Nanobody variants against a Burkholderiales CdiI immunity protein

An exposed aspartate, the first of three clustered on one helix, marks this site on the target, a CdiI immunity protein domain-containing protein from Burkholderiales. The binder is a nanobody, with three variable loops, CDR1 to CDR3, set on a framework. All structures and effects on binding described here come from computation, and none from measurement.

Target sequence: MPTIISKGQQQFPDLAAFIGGWFHQDFDIHGNSLEEVVAAFKAESDAALVAPLVDDIDAFLATGDEGMEERFQDIFRPDIIPTSFRPTTRAFLLAVREALVAGPG

Starting nanobody: EVQLVESGGGLVQPGGSLTLSCAASGFTFSDYNMAWYRQAPGKKRELVAFIHRSGNPVYMDSVKGRFTISRDNAKNSVYLQMNSLRAEDTAVYYCAAYEYYNLDPSWGQGTLVTVSS

Predicted starting complex, target first:
Amino acid sequence: MPTIISKGQQQFPDLAAFIGGWFHQDFDIHGNSLEEVVAAFKAESDAALVAPLVDDIDAFLATGDEGMEERFQDIFRPDIIPTSFRPTTRAFLLAVREALVAGPG
Amino acid sequence: EVQLVESGGGLVQPGGSLTLSCAASGFTFSDYNMAWYRQAPGKKRELVAFIHRSGNPVYMDSVKGRFTISRDNAKNSVYLQMNSLRAEDTAVYYCAAYEYYNLDPSWGQGTLVTVSS
């Protein structure tokens, strides 16, 4: 299905794909935790996708804390908002990042 | 030890251009995300542009279309081409280096850009 990609989504394409694909309404009904969603992503996706996603998260975090919740909503338009999982959008992204970089070893 | 040395700042008229450079050493440059920040008097340091280790850039809305961030991994350098400068761009500009496992960047000493008639 074609979608309209906002200018902000073009600057964070791997994060946009991750949020849209793994934190949509149907997954929240069946998912238990943020860590489980990330683990499912890592198990199902090419390992080479992890680093670009972490880089997008870091780039987004670098834009600063002021207005971050609104900026996240405007750019990614998520079905499930980050504060469903953590007190702030920043805390959500940090938890996702931590889960992404954690290895089996 | 991470070292970042900015250069290229100066006094320029509104509408003018400057190129900032940041020479990096003490780490594997190609493995780091890099950024330019700026700090105007009395304001918090803010992101201007971020460049992934892959070379993909991100710009804040205030500079998009006027500034270009780039990197040259062979020279361990990151650049900021600033065009169509405005008085509000006056600030000390800082180079930042982001280690993959540490969200606190390493900072350079800064280079002053003054946009004034």
């Amino acid at each position: 299905m074609p979608t309209i990609i906002s200018k902000g989504q073009q600057q964070f394409p791997d994060l946009a794909a991750f949020i849209g694909g793994w934190f949509h309404q149907d997954f929240d009904i069946h998912g238990n935790s943020l860590e489980e969603v990330v683990a499912a992503f890592k198990a199902e996706s090419d390992a080479a996708l992890v680093a670009p996603l972490v880089d997008d998260i870091d780039a987004f975090l670098a834009t600063g804390d002021e207005g971050m919740e609104e900026r996240f909503q405007d750019i990614f338009r998520p079905d499930i908002i980050p504060t469903s999982f953590r007190p702030t959008t920043r805390a959500f992204l940090l938890a996702v990042r931590e889960a992404l970089v954690a290895g089996p070893g | 030890e991470v070292q970042l040395v900015e250069s290229g700042g100066g006094l320029v008229q509104p509408g003018g251009s400057l190129t900032l450079s940041c020479a990096a050493s003490g780490f594997t440059f190609s493995d780091y995300n890099m950024a330019w920040y700026r700090q105007a008097p009395g304001k918090k340091r803010e992101l201007v542009a971020f460049i992934h280790r892959s070379g993909n850039p991100v710009y804040m809305d205030s500079v998009k279309g006027r500034f270009t961030i780039s990197r040259d991994n062979a020279k361990n350098s990151v650049y900021l081409q600033m065009n169509s400068l405005r008085a509000e761009d006056t600030a000390v500009y800082y180079c930042a280096a982001y280690e993959y496992y540490n969200l606190d960047p390493s900072w350079g000493q800064g280079t002053l850009v003054t946009v004034s008639s």

Residues are numbered sequentially along each chain, without an antibody numbering scheme. In the starting model, CDR1 and CDR2 meet the target helix bearing Asp55, Asp56 and Asp58, and CDR2 also reaches the target's Gln11 and Phe12. The framework lies against target Ala62 and Thr63, while CDR3 extends to the helix carrying Leu94, Arg97 and Val101. Each step makes a substitution in the working design, meaning the best nanobody so far, and is judged against it.

Step 1. What happens when N33A trims an asparagine in CDR1 to alanine? Prediction: The variant is expected to bind better. Binder Asn33 forms a hydrogen bond with target Asp55, which alanine only grazes. Elsewhere, the binder gains hydrogen bonds from His52 to target Asp56 and from the Arg53 backbone to target Asp55, and its Tyr98 meets target Asp58, although its Tyr37 and Phe50 let go of target Ala62. A smaller side chain may allow its neighbors to settle against the acidic helix. N33A is carried forward.

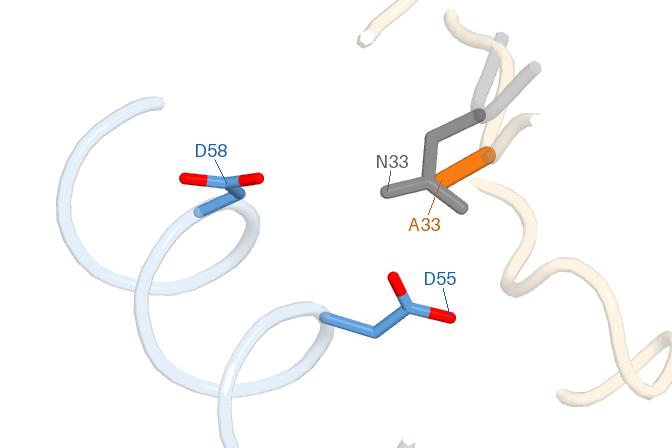
N33A beside target Asp55 and Asp58, with the old side chain in gray, the new one in orange and target residues in blue. Throughout, dashed lines are the polar contacts of just the one model drawn; some don't hold up in repeat predictions, and the text doesn't count them.

Step 2. Does it matter if Y100F removes a hydroxyl from CDR3? Prediction: Binding is about the same. Either ring rests against target Ala51, Val54 and Val101 and keeps the backbone hydrogen bond to target Arg97. Phenylalanine adds target Val50, while binder Leu103 loses target Leu94. The hydroxyl appears dispensable on this nonpolar patch. The working design keeps Tyr100.

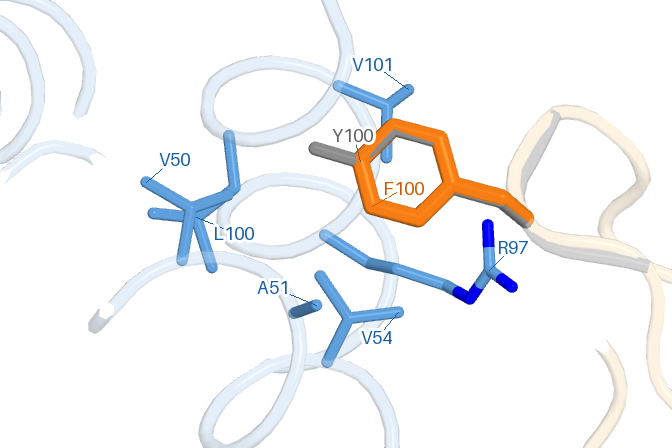
Y100F among target Val50, Ala51, Val54, Arg97 and Val101.

Step 3. How does N102S, a shorter polar side chain in CDR3, fare? Prediction: The calculation has no real preference. Both asparagine and serine hydrogen-bond to target Arg97 through the binder's backbone, which probably explains why the side chain matters little. Binder Tyr100 picks up target Val50 without evident benefit, and Asn102 stays.

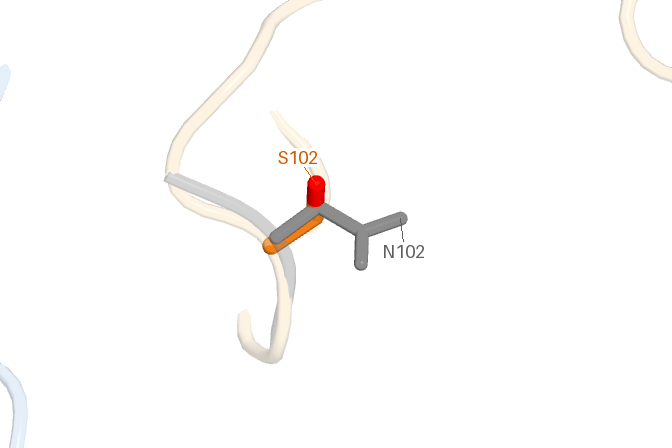
N102S, with no target residue near enough to be drawn.

Step 4. What comes of placing an acid in CDR3 with Y101D? Prediction: Little changes. Binder Tyr101 leans on target Val101, whereas aspartate only skims that valine and target Arg97. The ring's contact seems to contribute little, and no salt bridge forms with the arginine. The substitution is not kept.

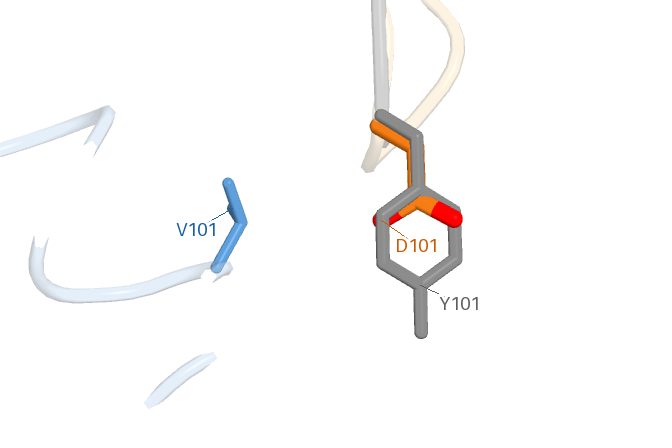
Y101D next to target Val101.

Step 5. What does L103P, a proline in CDR3, do? Prediction: The calculation favors it. Proline sits against target Leu94 and Arg97 just as leucine does, and binder Tyr100 gains target Val50. That same gain brings no advantage in step 3, so the contacts alone do not explain the result. Proline restricts the backbone and might steady the loop. L103P joins the working design.

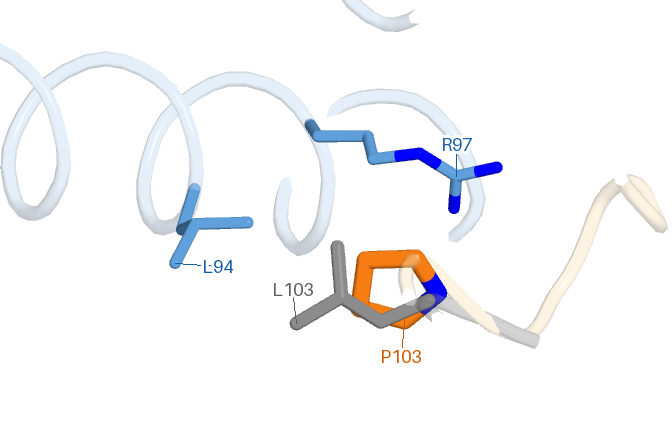
L103P against target Leu94 and Arg97.

Step 6. How does the design respond to H52K, lysine for histidine in CDR2? Prediction: It is predicted to bind better. Binder His52 touches target Asp55 and Asp56 and hydrogen-bonds to the latter. Lysine still lies along Asp55, but forms a salt bridge with Asp56 and a hydrogen bond to the backbone of target Gln11. Binder Arg53 also gains target Ala51. A flexible, positively charged side chain plausibly suits this acidic spot better than a mostly neutral ring. H52K is adopted.

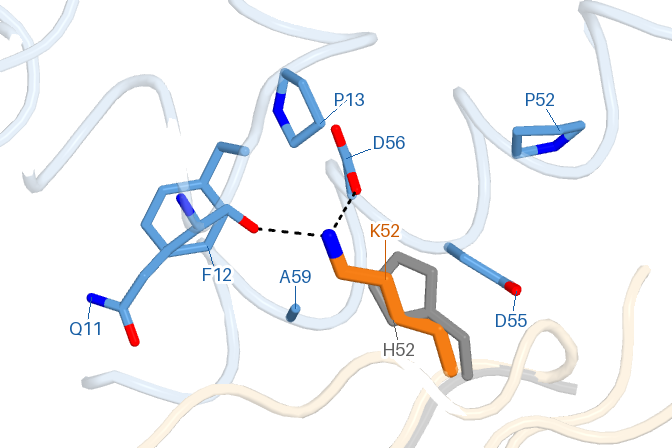
H52K with target Gln11, Phe12, Asp55 and Asp56.

Step 7. What if R53K exchanges one positive side chain for another in CDR2? Prediction: The two designs come out about level. Lysine preserves both the salt bridge and the backbone hydrogen bond that binder Arg53 makes to target Asp55, giving up only the contact with target Ala51. Either base appears able to pair with this aspartate. Arg53 remains.

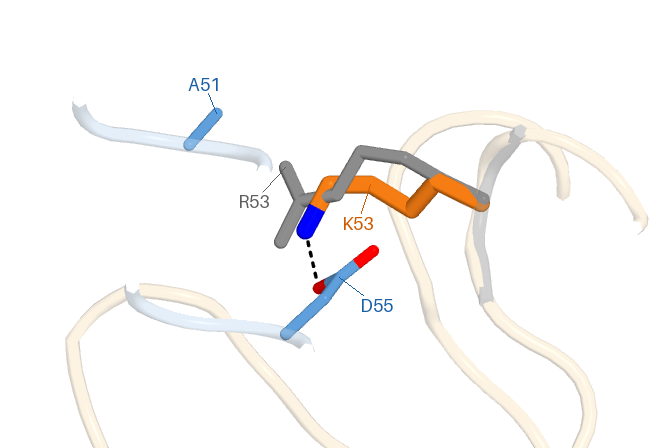
R53K near target Ala51 and Asp55.

Step 8. What follows when A33H puts a ring into CDR1? Prediction: The variant is expected to bind far worse. Where binder Ala33 scarcely reaches target Asp55, histidine presses against both Asp55 and Asp58. Binder Lys52 loses its contact with Asp55, and binder Arg53 loses its backbone hydrogen bond to that residue along with its contact to target Ala51. Taken with step 1, this suggests that bulk at position 33 holds CDR2 away from the helix. Ala33 is retained.

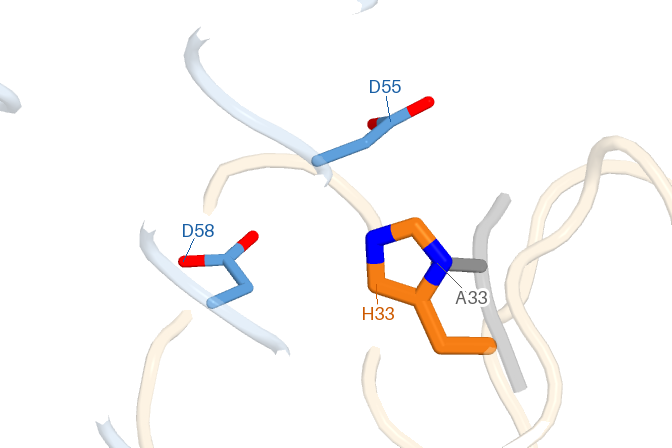
A33H beside target Asp55 and Asp58.

Step 9. How does K52Y, an aromatic residue in CDR2, compare? Prediction: It is strongly disfavored by the calculation. Tyrosine contacts target Asp55, Asp56 and Ala59, but offers a neutral hydrogen bond to Asp56 in place of lysine's salt bridge and drops the bond to the target's Gln11 backbone. Binder Arg53, Val58 and Tyr59 also lose their links to target Ala51, Phe12 and Gln11, respectively. Lost charge and added bulk probably both count. The working design holds on to Lys52.

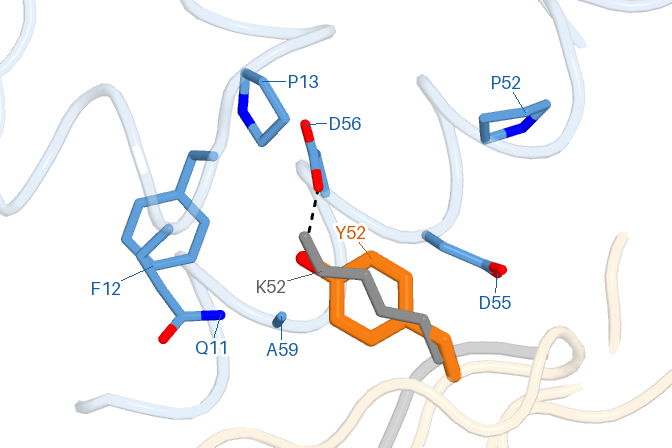
K52Y with target Gln11, Phe12, Asp55, Asp56 and Ala59.

Step 10. What is the effect of F50D, which turns a CDR2 phenylalanine into aspartate? Prediction: Modelled binding is far worse. Binder Phe50 covers target Asp58, Ala59 and Ala62. The variant cannot be placed reliably on the target, so its contacts are unknown. A likely cause is the removal of a nonpolar surface from the two alanines, together with a new negative charge near the target's aspartates. Phe50 stays.

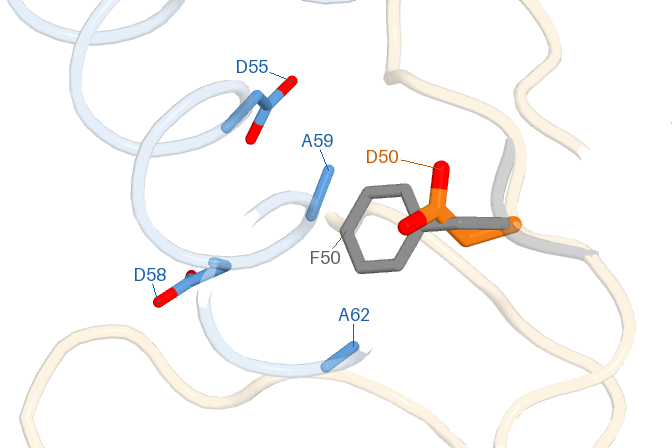
F50D laid onto the earlier design's pose, with target Asp55, Asp58, Ala59 and Ala62.

Step 11. Does lengthening a CDR2 side chain with V58L make a difference? Prediction: Hardly any. Leucine lies against target Gln11 and Phe12, as binder Val58 does, although the adjacent binder Tyr59 loses its backbone hydrogen bond to Gln11. This part of the site seems to accept either aliphatic residue. Val58 is kept.

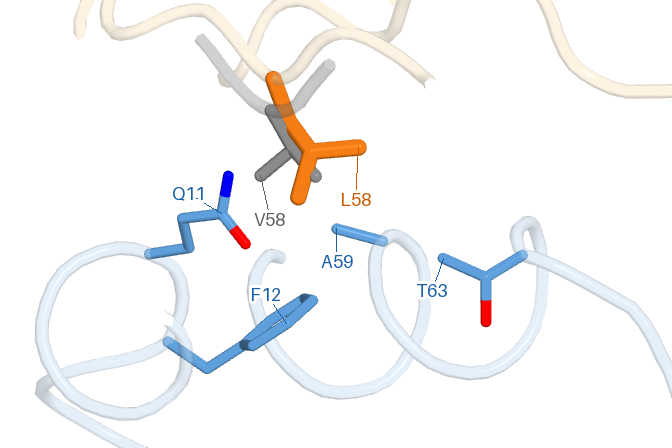
V58L near target Gln11, Phe12, Ala59 and Thr63.

Step 12. How does Y101D in CDR3 behave now that the binder carries Pro103 and Lys52? Prediction: It is again neither favored nor disfavored. The tyrosine's contact with target Val101 gives way to a faint brush with Val101 and Arg97, as in step 4. The intervening substitutions apparently leave this position just as tolerant, and Tyr101 remains.

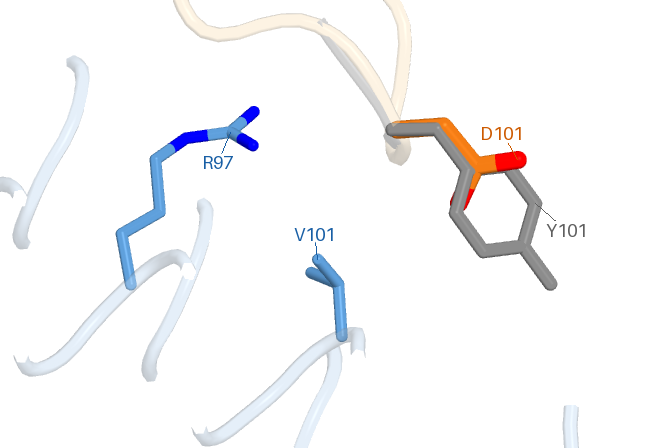
Y101D beside target Arg97 and Val101.

Step 13. What happens when Y98P replaces a tyrosine near the start of CDR3 with proline? Prediction: The calculation disfavors it heavily. Binder Tyr98 rests on target Asp58, and the variant yields no trustworthy arrangement of the complex. Proline removes both the aromatic ring and a backbone hydrogen-bond donor, and may distort the base of the loop. These possible causes cannot be separated here. Tyr98 is retained.

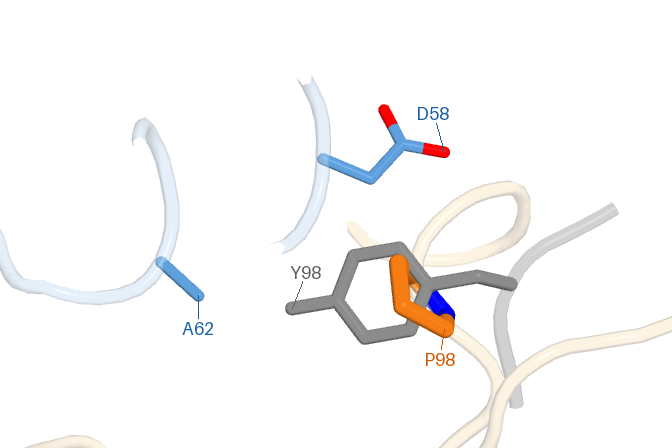
Y98P laid onto the earlier design's pose, with target Asp58 and Ala62.

Step 14. What does a large ring bring to CDR3 in P103F? Prediction: Computed binding is essentially unchanged. Phenylalanine keeps the proline's contacts with target Leu94 and Arg97 and extends to target Asp58 and Leu61. Its broader reach may offset whatever proline does for loop shape, but touching more of the target yields no net gain. Pro103 stays.

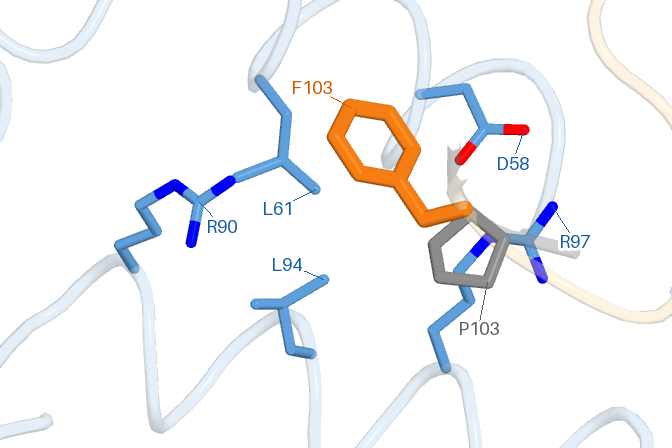
P103F among target Asp58, Leu61, Arg90, Leu94 and Arg97.

Step 15. How about a positive charge in CDR3, through Y101R? Prediction: The variant is on a par with the working design. Arginine trades the tyrosine's nonpolar contact with target Val101 for hydrogen bonds to the backbone of target Val101 and Gly103. With aromatic, acidic and basic residues faring alike, binder position 101 looks undemanding. The substitution is set aside.

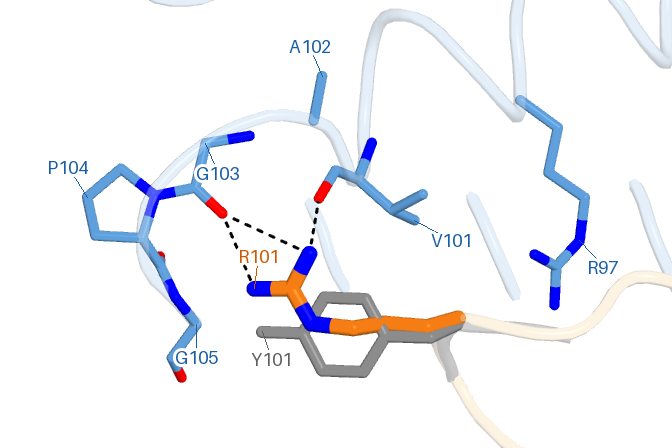
Y101R near target Arg97, Val101, Ala102 and Gly103.

Step 16. What results from Y59T, threonine for tyrosine at the end of CDR2? Prediction: There is no appreciable change. The backbone of binder Tyr59 hydrogen-bonds to target Gln11, which threonine only just reaches. As in step 11, this bond appears to be expendable. The working design keeps Tyr59.

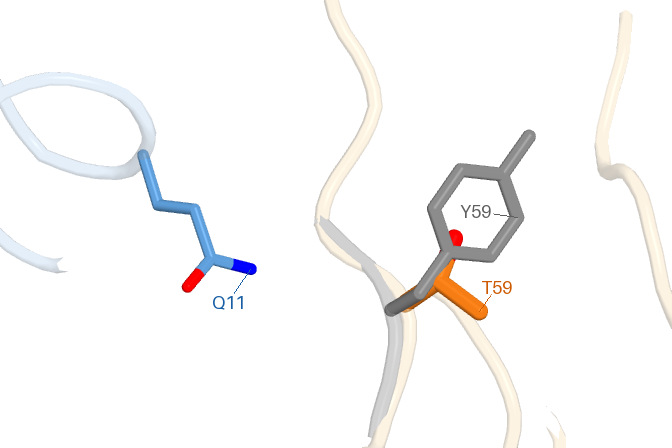
Y59T next to target Gln11.

Step 17. Does N102T, a branched side chain in CDR3, alter anything? Prediction: Expected binding stays much the same. In the current working design, binder Asn102 is only marginally in touch with target Arg97, and threonine restores the backbone hydrogen bond seen in step 3. That bond seems to add little. Asn102 is left in place.

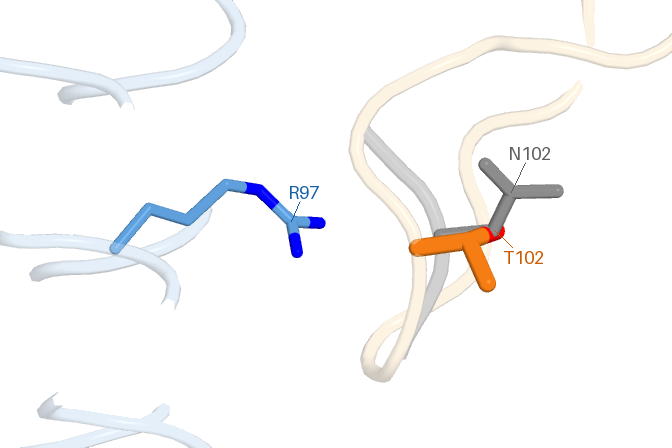
N102T beside target Arg97.

Step 18. What if F50Y adds a hydroxyl to a CDR2 ring? Prediction: The variant is predicted to bind worse. Tyrosine covers target Asp58, Ala59 and Ala62 just as phenylalanine does, while binder Arg53 loses target Ala51. That loss is harmless in step 7, so the contacts do not account for the decline. One possibility is that the hydroxyl is partly shielded from water without finding a partner. Phe50 remains.

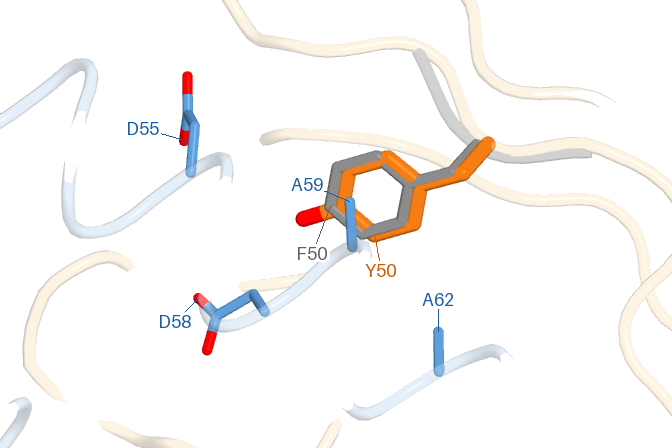
F50Y with target Asp55, Asp58, Ala59 and Ala62.

Step 19. How does F50H, a smaller, polar ring at the same position, fare? Prediction: It is disfavored by a wide margin. The nanobody shifts on the target. Histidine keeps target Ala59, leaves Asp58 and Ala62 for Asp56, and hydrogen-bonds to the target's Gln11 backbone, a bond that binder Lys52 loses. Binder Leu47 comes away from target Ala62 and Thr63. New contacts from binder Ala33 to target Asp55, and from binder Tyr37 to target Ala59 and Ala62, do not compensate. The nonpolar phenyl ring may help set how the nanobody sits, and Phe50 is kept.

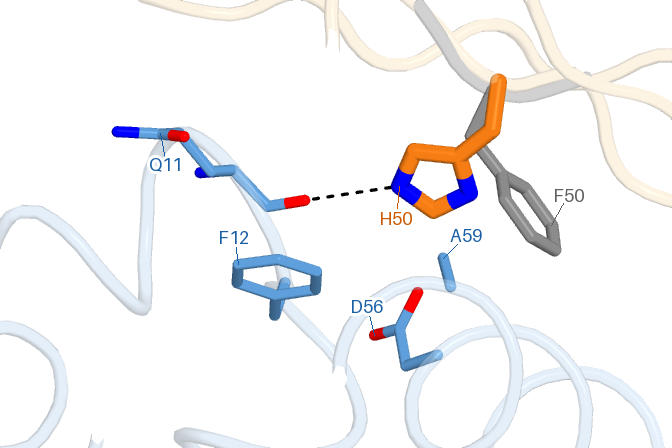
F50H with the old binder laid onto the new pose, showing target Gln11, Phe12, Asp56 and Ala59.

The best design overall combines N33A, H52K and L103P. It is predicted to bind far better than the starting nanobody, and its interface is modelled with confidence.

Final nanobody: EVQLVESGGGLVQPGGSLTLSCAASGFTFSDYAMAWYRQAPGKKRELVAFIKRSGNPVYMDSVKGRFTISRDNAKNSVYLQMNSLRAEDTAVYYCAAYEYYNPDPSWGQGTLVTVSS

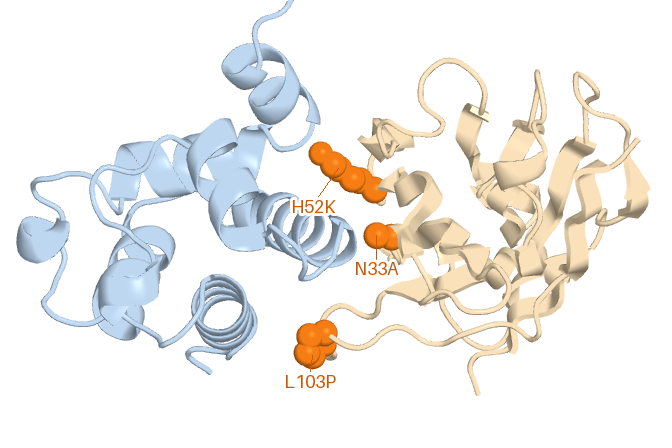
The whole final complex, with the target in pale blue, the binder in pale orange and the side chains changed by N33A, H52K and L103P as orange spheres.

What does this target want from a binder? At the acidic helix, the predictions favor positive side chains: lysine at binder position 52 for target Asp56, and arginine or lysine at 53 for target Asp55. They favor a small alanine nearby at binder position 33, and phenylalanine at 50 over target Ala59 and Ala62. In CDR3, they support tyrosine at 98 against target Asp58, tyrosine or phenylalanine at 100 on the target's valine-rich patch, and proline or phenylalanine at 103 against target Leu94 and Arg97. Binder positions 58, 59, 101 and 102 tolerate the alternatives tried. The changes to avoid, by these predictions, are added bulk at 33, a ring in place of lysine at 52, a polar or acidic group at 50, and proline at 98.